A lysine projects from the middle of a helical face of endodeoxyribonuclease RusA, from Sphingomonadaceae, with a glutamate one turn away and hydrophobic patches on either side. That face is the target of an antibody Fv. Every structure and outcome here reflects a computer model's reading of the interface, and none comes from the bench.

Target: MTPLSLPWPPKELNPNSTAPLRAKMSAKKSYRELCWGLSLSRKGSVPDGPLRLILTFCPPDRRARDDDNMLASFKHGRDGLALALGINDGRFRTSFTVGDVVPGGAVLVEVEPA

Starting Fv: VH: EVKLHQSGAELVNPGASVKISCKAPGYTFTNFVIEWVKQRPGHGLEWIGEIYPGSGFTNYNEKFKDKATFTADTSSNTAYMQLSSLTSDDSAVYYCAKRDEGYWGQGTTVTVSS VL: DIELTQSPSSMYASLGERVTITCKASQDISNYLNWFQQKPGKSPKTLIYHANKLDDGVPSRFSGSGSGQDYSLIISSLEFEDMGIYYCLQDFFFTRTFGGGTKLELK

Here is the predicted structure of the unmutated complex.
Amino acid sequence: MTPLSLPWPPKELNPNSTAPLRAKMSAKKSYRELCWGLSLSRKGSVPDGPLRLILTFCPPDRRARDDDNMLASFKHGRDGLALALGINDGRFRTSFTVGDVVPGGAVLVEVEPA
Amino acid sequence: EVKLHQSGAELVNPGASVKISCKAPGYTFTNFVIEWVKQRPGHGLEWIGEIYPGSGFTNYNEKFKDKATFTADTSSNTAYMQLSSLTSDDSAVYYCAKRDEGYWGQGTTVTVSS
Amino acid sequence: DIELTQSPSSMYASLGERVTITCKASQDISNYLNWFQQKPGKSPKTLIYHANKLDDGVPSRFSGSGSGQDYSLIISSLEFEDMGIYYCLQDFFFTRTFGGGTKLELK
């Protein structure tokens, strides 16, 4: 699969977010959908069997960030990716790293056989 | 007060194009979505599609893929819908919405003269 | 390509009556159903999001229920200001679809 660049998760999706319930629900739905749409070009390019999902989080600034919160914030984007590829979440084994700062941030996604 | 402001009514000839604007002043938009809706008398509401202004991602209802084109200008917080090759079936009120926040534009009436 | 079937297409009701409007989806939409009210000459107004969540500023006489394919909008005690057309919308699938609308008129 050719690598993807997905948008950085909205701040409302951070587990520490104090945003109103409606804003959080809206952000979950829209981020899932956006990542779904951006991943559709990769439908049918996924190998059979168990998969390794390799995530590189490229943050928008130099603020200190909790790794667990970055993964949690991306959860709905990951769901959109899986939906676009037509695969069950249970087929992924996920690894991640933190990359360089990128304006606006990005989550780089690679999928390969496990 | 109206949260989204749309451009004024249009009276146009068959075969022409129109461009409707939708301005959402006072918002910094991360991963927000603008949706477009058509309403003909007696036909209820039809979802035309959506744009994610931050990424430029667009998602069109198949019925409108060859009719509508969405663009956005994030510096002015303005989204646009262009309708092409107008016919009498395109005479309608068109709404923009930030539906997930409950904000709707006031509507733009397009009348295609016969 | 999800169809939403609203019932009834129109109805009359008296002040103080309990009103129920239904919306049936052709597939499971997992509570991604929204309800809107539109008064003559006005933009639609959101009432309910995610099947049963009341939008800000909506009177508590409005409620939503249902799951899977079957959803309802309920007005517990009809008021004069509730006249208008009611629409459901599903936003589970990539292409959103509206129901056909229900016109609510006072007797």

Numbering runs sequentially along each chain. Antibody residues are marked heavy-chain or light-chain, and unmarked residues belong to RusA. At the start, Lys29 forms salt bridges with heavy-chain Asp100 and light-chain Asp91, while Glu33 pairs with light-chain Arg96. Leu21, Arg22 and Met25 lie toward one end of the site, Leu34 and Trp36 toward the other.

The heavy-chain swap Y52I reduces predicted binding relative to the starting design. The tyrosine rests against Ser30 and Leu34 and hydrogen-bonds to Glu33 and the Ser30 backbone. Isoleucine makes neither bond and only grazes the helix, probably because its short, branched side chain lacks the ring's reach.

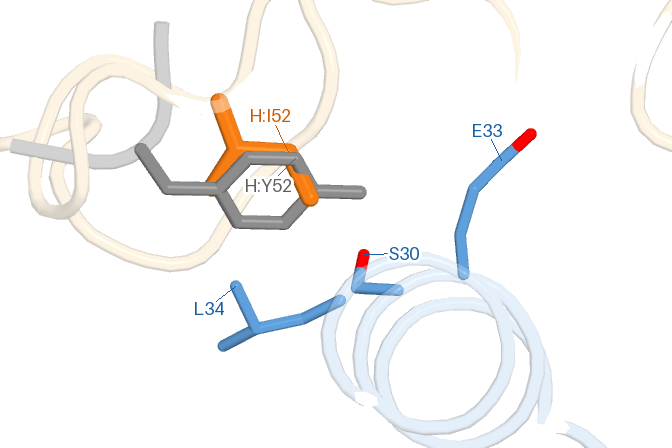
Heavy-chain Y52I is shown with the old side chain in gray, the new one in orange, and target Ser30, Glu33 and Leu34 in blue. Each close-up shows one of several predicted models, with close polar atoms joined by dashes; the text follows the consensus of the predictions, so the two can differ.

With heavy-chain Y52F, predicted binding is improved, and this variant becomes the current lead. Phenylalanine also gives up both hydrogen bonds, but it lies against Ser30, Glu33 and Leu34, while heavy-chain Phe32 settles onto Ser26 and Ala27. Together, the two swaps suggest that the ring matters and the hydroxyl is dispensable.

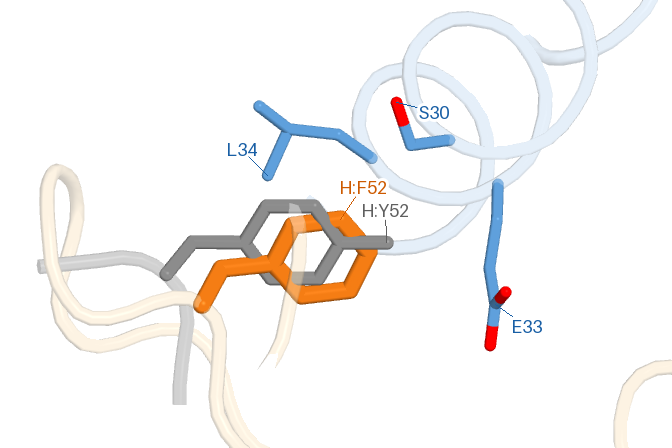
Heavy-chain Y52F is shown beside target Ser30, Glu33 and Leu34.

Heavy-chain F57L reduces predicted binding and is set aside. The phenylalanine covers Leu34, Trp36 and Gly37, and leucine trades the Trp36 contact for Leu38. A flat ring may fit better in this setting, though so modest an exchange does not fully explain the loss.

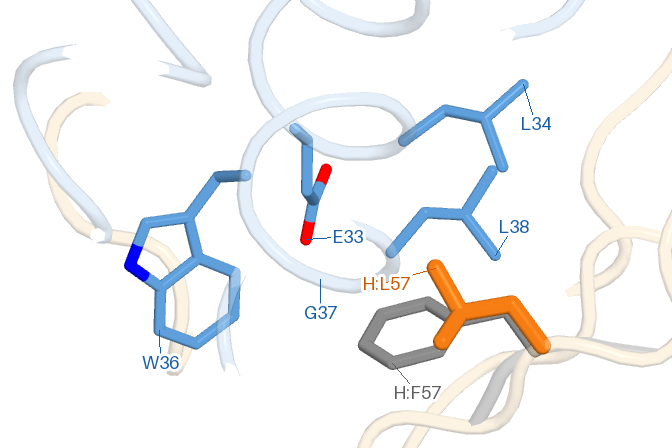
Heavy-chain F57L appears with target Leu34, Trp36, Gly37 and Leu38.

Light-chain K53Y/F92Y/R96H improves predicted binding, and all three swaps carry forward. Light-chain Tyr53 spans Leu21 and Met25, where the lysine reaches only Leu21. Light-chain Tyr92 turns a glancing approach to Arg32 into packing and a backbone hydrogen bond. Light-chain His96 replaces the salt bridge to Glu33 with a hydrogen bond and removes a positive charge from beside Lys29. Better coverage and less repulsion are both plausible causes, but their shares cannot be separated.

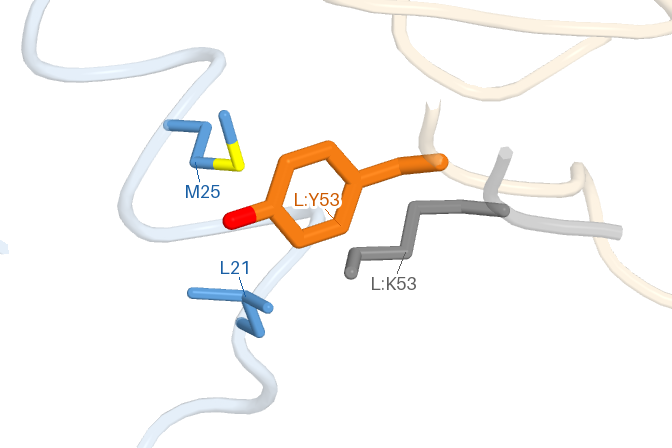
Light-chain K53Y is drawn next to target Leu21 and Met25.

Combining heavy-chain D100W with light-chain Y32D/D55W leaves predicted binding essentially unchanged, so the current lead stays. The tryptophans exchange salt bridges to Lys29 and Arg22 for packing, with heavy-chain Trp100 stretching across Arg22, Met25, Ser26 and Lys29. Light-chain Asp32 supplies a new salt bridge to Lys29, and the Fv shifts on the helix. Gains and losses appear to cancel.

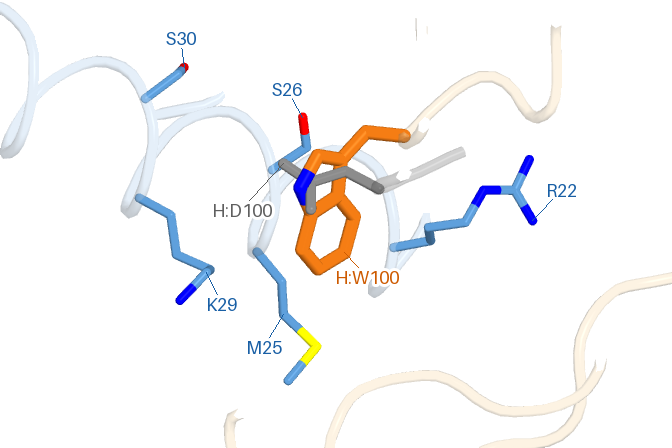
Heavy-chain D100W is shown among target Arg22, Met25, Ser26 and Lys29.

After heavy-chain E101D, predicted binding is about the same, and the swap is not kept. Either acid only brushes Arg22, so shortening the side chain by one carbon presumably has little to disturb.

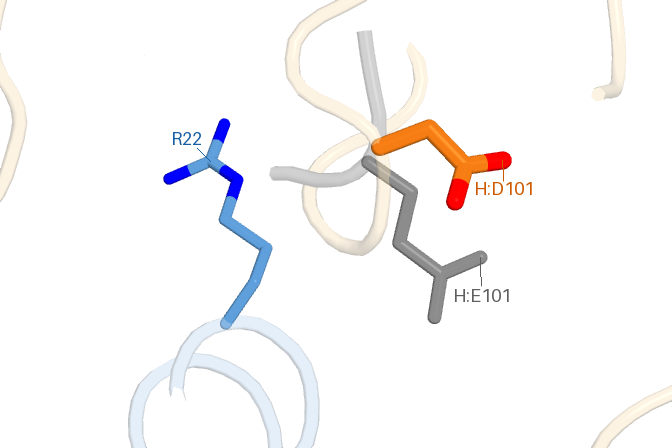
Heavy-chain E101D appears alongside target Arg22.

Heavy-chain F57V with light-chain H50F/F94Y leaves predicted binding level with the current lead, which stands. The valine holds Leu34 and trades Gly37 for Leu38. Light-chain Phe50 meets Met25 as the histidine does, and light-chain Tyr94 keeps Trp36, Gly37 and Leu40 but lets go of Glu33. The ring at heavy-chain 57 can thus be spared in this combination, perhaps because heavy-chain Phe32 gains contact with Ser26, Ala27 and Ser30.

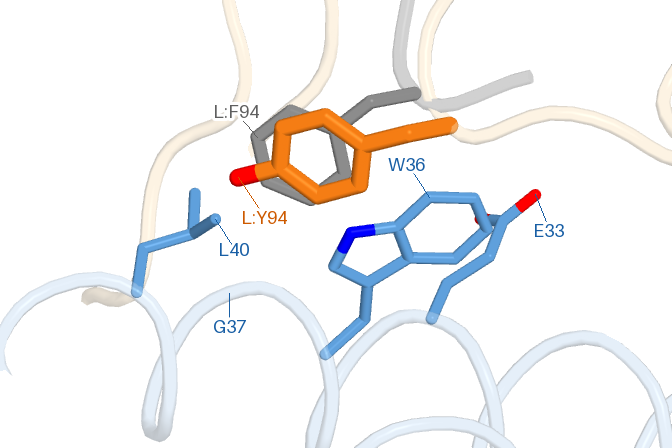
Light-chain F94Y is drawn with target Glu33, Trp36, Gly37 and Leu40.

Pairing heavy-chain R99L with light-chain F94L improves predicted binding, and the pair joins the current lead. The arginine sits close to Lys29, whereas its replacement is neutral and makes a backbone hydrogen bond to Arg22. Light-chain Leu94 retains Glu33 and Trp36 while giving up Gly37 and Leu40, and heavy-chain Phe32 closes onto Ser26, Ala27 and Ser30. Relief of charge repulsion is an attractive explanation, although neither swap is tested alone.

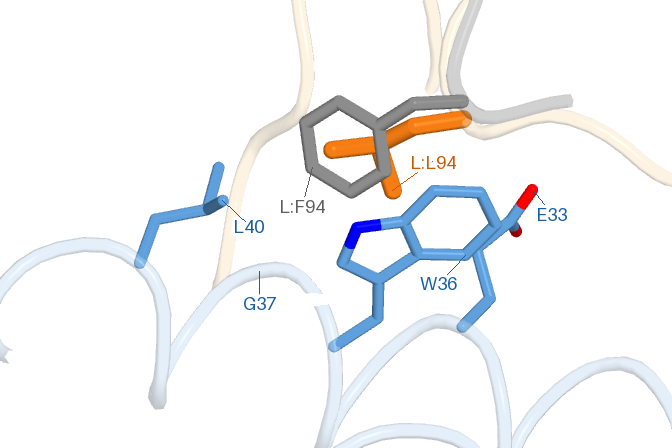
Light-chain F94L is shown against target Glu33, Trp36, Gly37 and Leu40.

With light-chain L94P, predicted binding is reduced. Proline keeps Trp36 and reaches Leu83 but loses Glu33, and heavy-chain Phe32 comes away from Ser26, Ala27 and Ser30. A new salt bridge from heavy-chain Glu35 to Lys29 does not make up the difference. Proline's constrained backbone may reshape the loop enough to affect how both chains sit.

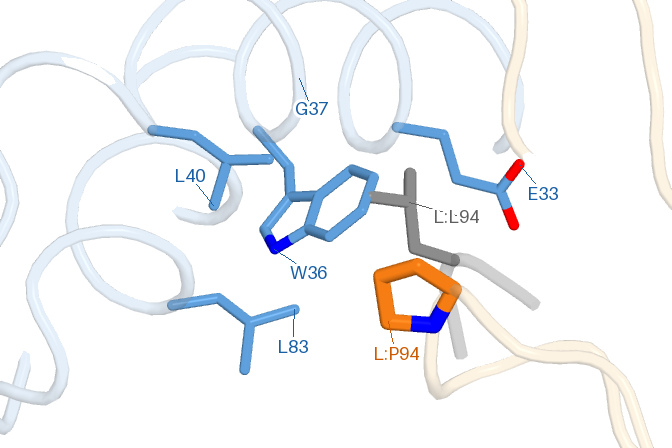
Light-chain L94P appears with target Glu33, Trp36 and Leu83.

Heavy-chain F52L/F57T/L99K sharply reduces predicted binding. Both smaller side chains still touch Leu34, but heavy-chain Leu52 loses Ser30 and heavy-chain Thr57 loses Gly37. Heavy-chain Lys99 keeps the backbone bond to Arg22 while returning a positive charge to the neighbourhood of Lys29. Thinner packing and renewed repulsion probably add up.

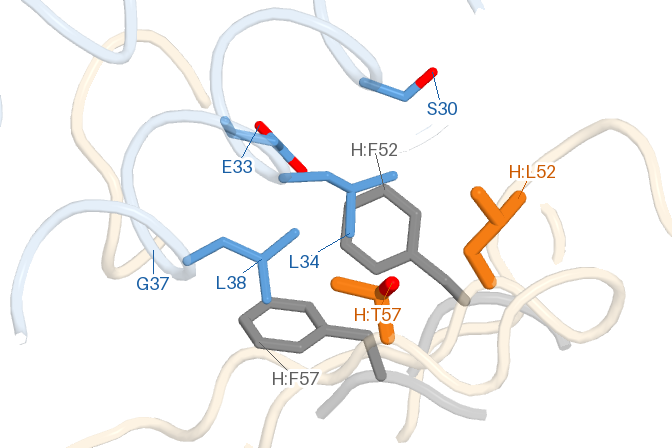
Heavy-chain F52L/F57T is drawn beside target Ser30, Leu34, Gly37 and Leu38.

For heavy-chain F32R/F57N/D100Y, predicted binding is effectively unchanged, and the current lead is retained. Heavy-chain Arg32 finds a salt bridge to Glu12 and a hydrogen bond to Ser26. Heavy-chain Tyr100 lies along Ser26, Lys29 and Ser30 and hydrogen-bonds to Glu33. Against that, heavy-chain Asn57 loses Gly37 and light-chain Tyr53 slips off Met25. The new polar contacts may only repay these losses and the cost of shedding water.

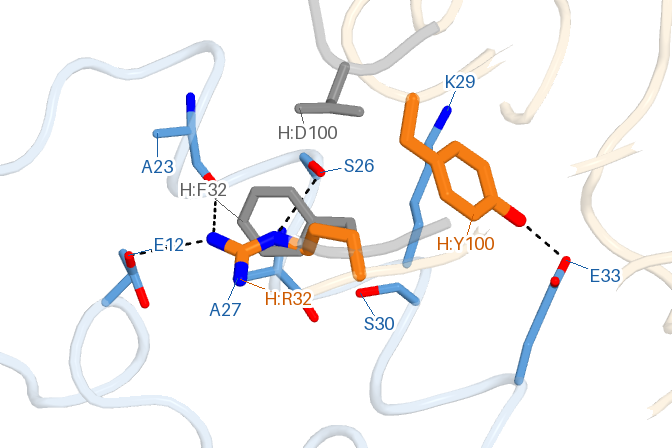
Heavy-chain F32R/D100Y is shown with target Glu12, Ser26, Lys29, Ser30 and Glu33.

Heavy-chain D100G plus light-chain D56V/L94Y gives reduced predicted binding. Glycine preserves the backbone bond to Arg22, valine abandons a marginal contact with that residue, and tyrosine exchanges Glu33 for Leu40 while keeping Trp36. These small changes offer no clear cause, though removing two acids near a basic stretch of helix could contribute.

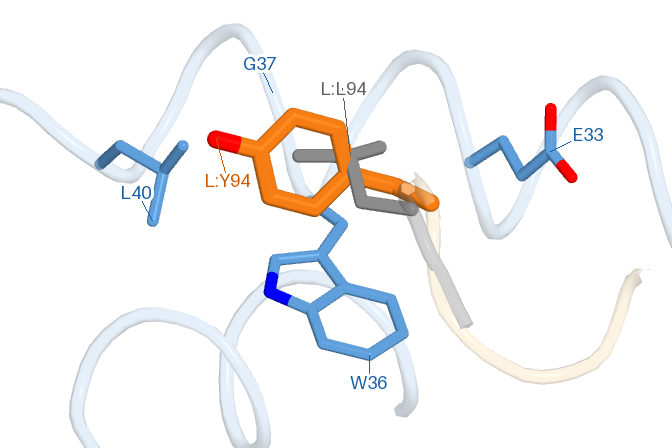
Light-chain L94Y appears beside target Glu33, Trp36, Gly37 and Leu40.

When heavy-chain D100Q comes with light-chain Y32K/Y49D, predicted binding is greatly reduced. Light-chain Tyr32 normally leans on Lys29, but the lysine replacing it contacts Arg32 instead. Light-chain Asp49 loses the tyrosine's packing with Arg22 and puts a charge against hydrophobic Met25. The glutamine adds contact with Ser26 and Lys29, apparently too little to offset the loss of two rings and a heavy-chain acid.

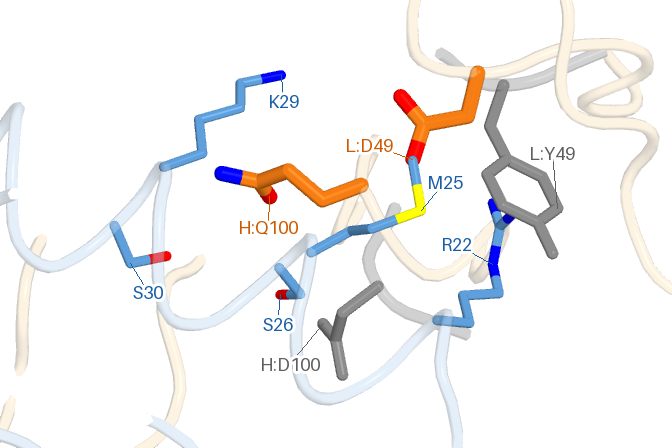
Heavy-chain D100Q and light-chain Y49D are drawn with target Arg22, Met25, Ser26 and Lys29.

Heavy-chain S55V together with light-chain L94P reduces predicted binding. Valine makes firmer contact with Leu34 than serine does, but proline again loses Glu33, and heavy-chain Phe32 again leaves Ser26, Ala27 and Ser30. Since L94P does the same by itself, it is the likely cause.

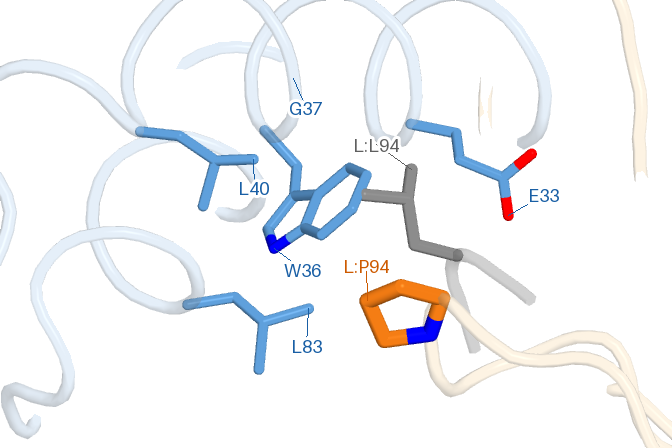
Light-chain L94P is shown near target Glu33, Trp36 and Leu83.

Heavy-chain E101D, now made on the current lead, leaves predicted binding much as it was and is not adopted. The side chain stays at the fringe of Arg22. Heavy-chain Leu99 loses its backbone bond to Arg22 without evident cost, which suggests that this bond contributes little.

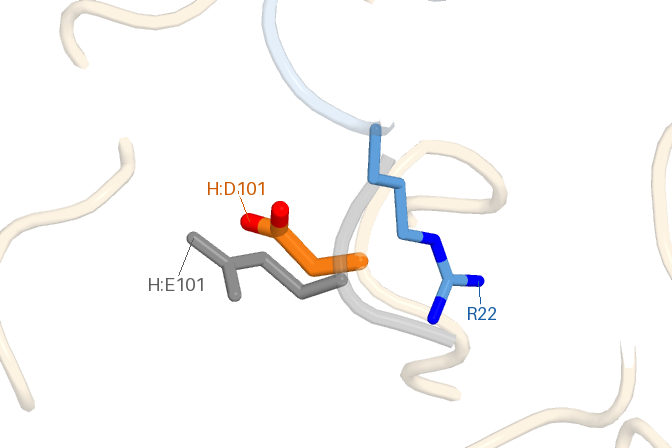
Heavy-chain E101D is drawn next to target Arg22.

In the variant with heavy-chain D100S and light-chain Y92I/H96Y, predicted binding is reduced. The serine gains a hydrogen bond to Ser26, and light-chain Tyr96 bonds to both Lys29 and Glu33. However, light-chain Ile92 scarcely reaches Arg32, the Fv moves, and heavy-chain Phe32 loses most of its packing. The added bonds seem not to compensate for the altered fit.

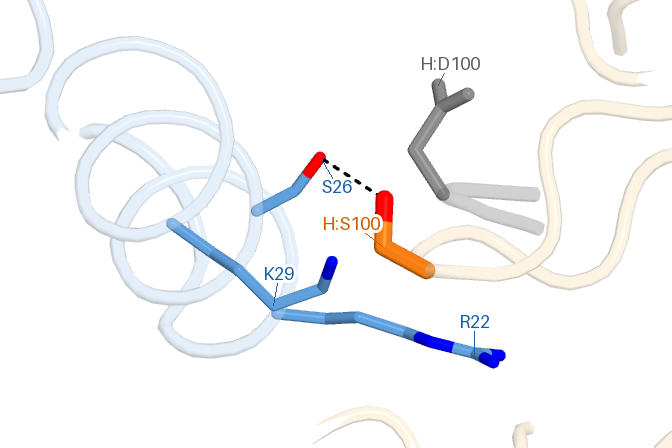
Heavy-chain D100S appears with target Arg22, Ser26 and Lys29.

The best design overall carries heavy-chain Y52F/R99L and light-chain K53Y/F92Y/F94L/R96H. Its predicted binding is greatly improved over the start, and its interface is modelled with confidence.

Final Fv: VH: EVKLHQSGAELVNPGASVKISCKAPGYTFTNFVIEWVKQRPGHGLEWIGEIFPGSGFTNYNEKFKDKATFTADTSSNTAYMQLSSLTSDDSAVYYCAKLDEGYWGQGTTVTVSS VL: DIELTQSPSSMYASLGERVTITCKASQDISNYLNWFQQKPGKSPKTLIYHANYLDDGVPSRFSGSGSGQDYSLIISSLEFEDMGIYYCLQDYFLTHTFGGGTKLELK

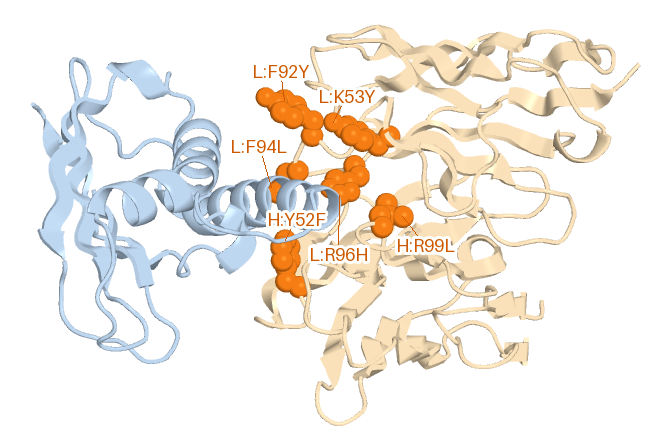
The final complex is shown with the target in pale blue, the Fv in pale orange, and the side chains that differ from the start as orange spheres.

Against this target, the predictions favor aromatic packing along the helix and little positive charge near Lys29. The clearest preference is for phenylalanine at heavy-chain 52, over Ser30 and Leu34. Phenylalanine also beats leucine at heavy-chain 57, although some combinations tolerate smaller residues there. With support only from combined swaps, the predictions favor light-chain tyrosines at 49 and 53 around Met25, at 32 on Lys29 and at 92 on Arg32, along with light-chain Leu94 against Glu33 and Trp36.

Among the charges, the favored arrangement keeps light-chain Asp91 on Lys29 and light-chain Asp55 on Arg22, with heavy-chain Leu99 and light-chain His96 in place of arginines. The predictions argue against proline at light-chain 94, aliphatic residues at heavy-chain 52, and charged replacements for the light-chain tyrosines at 32 and 49. Extra hydrogen bonds and salt bridges bring no dependable predicted gain when existing packing is lost along the way.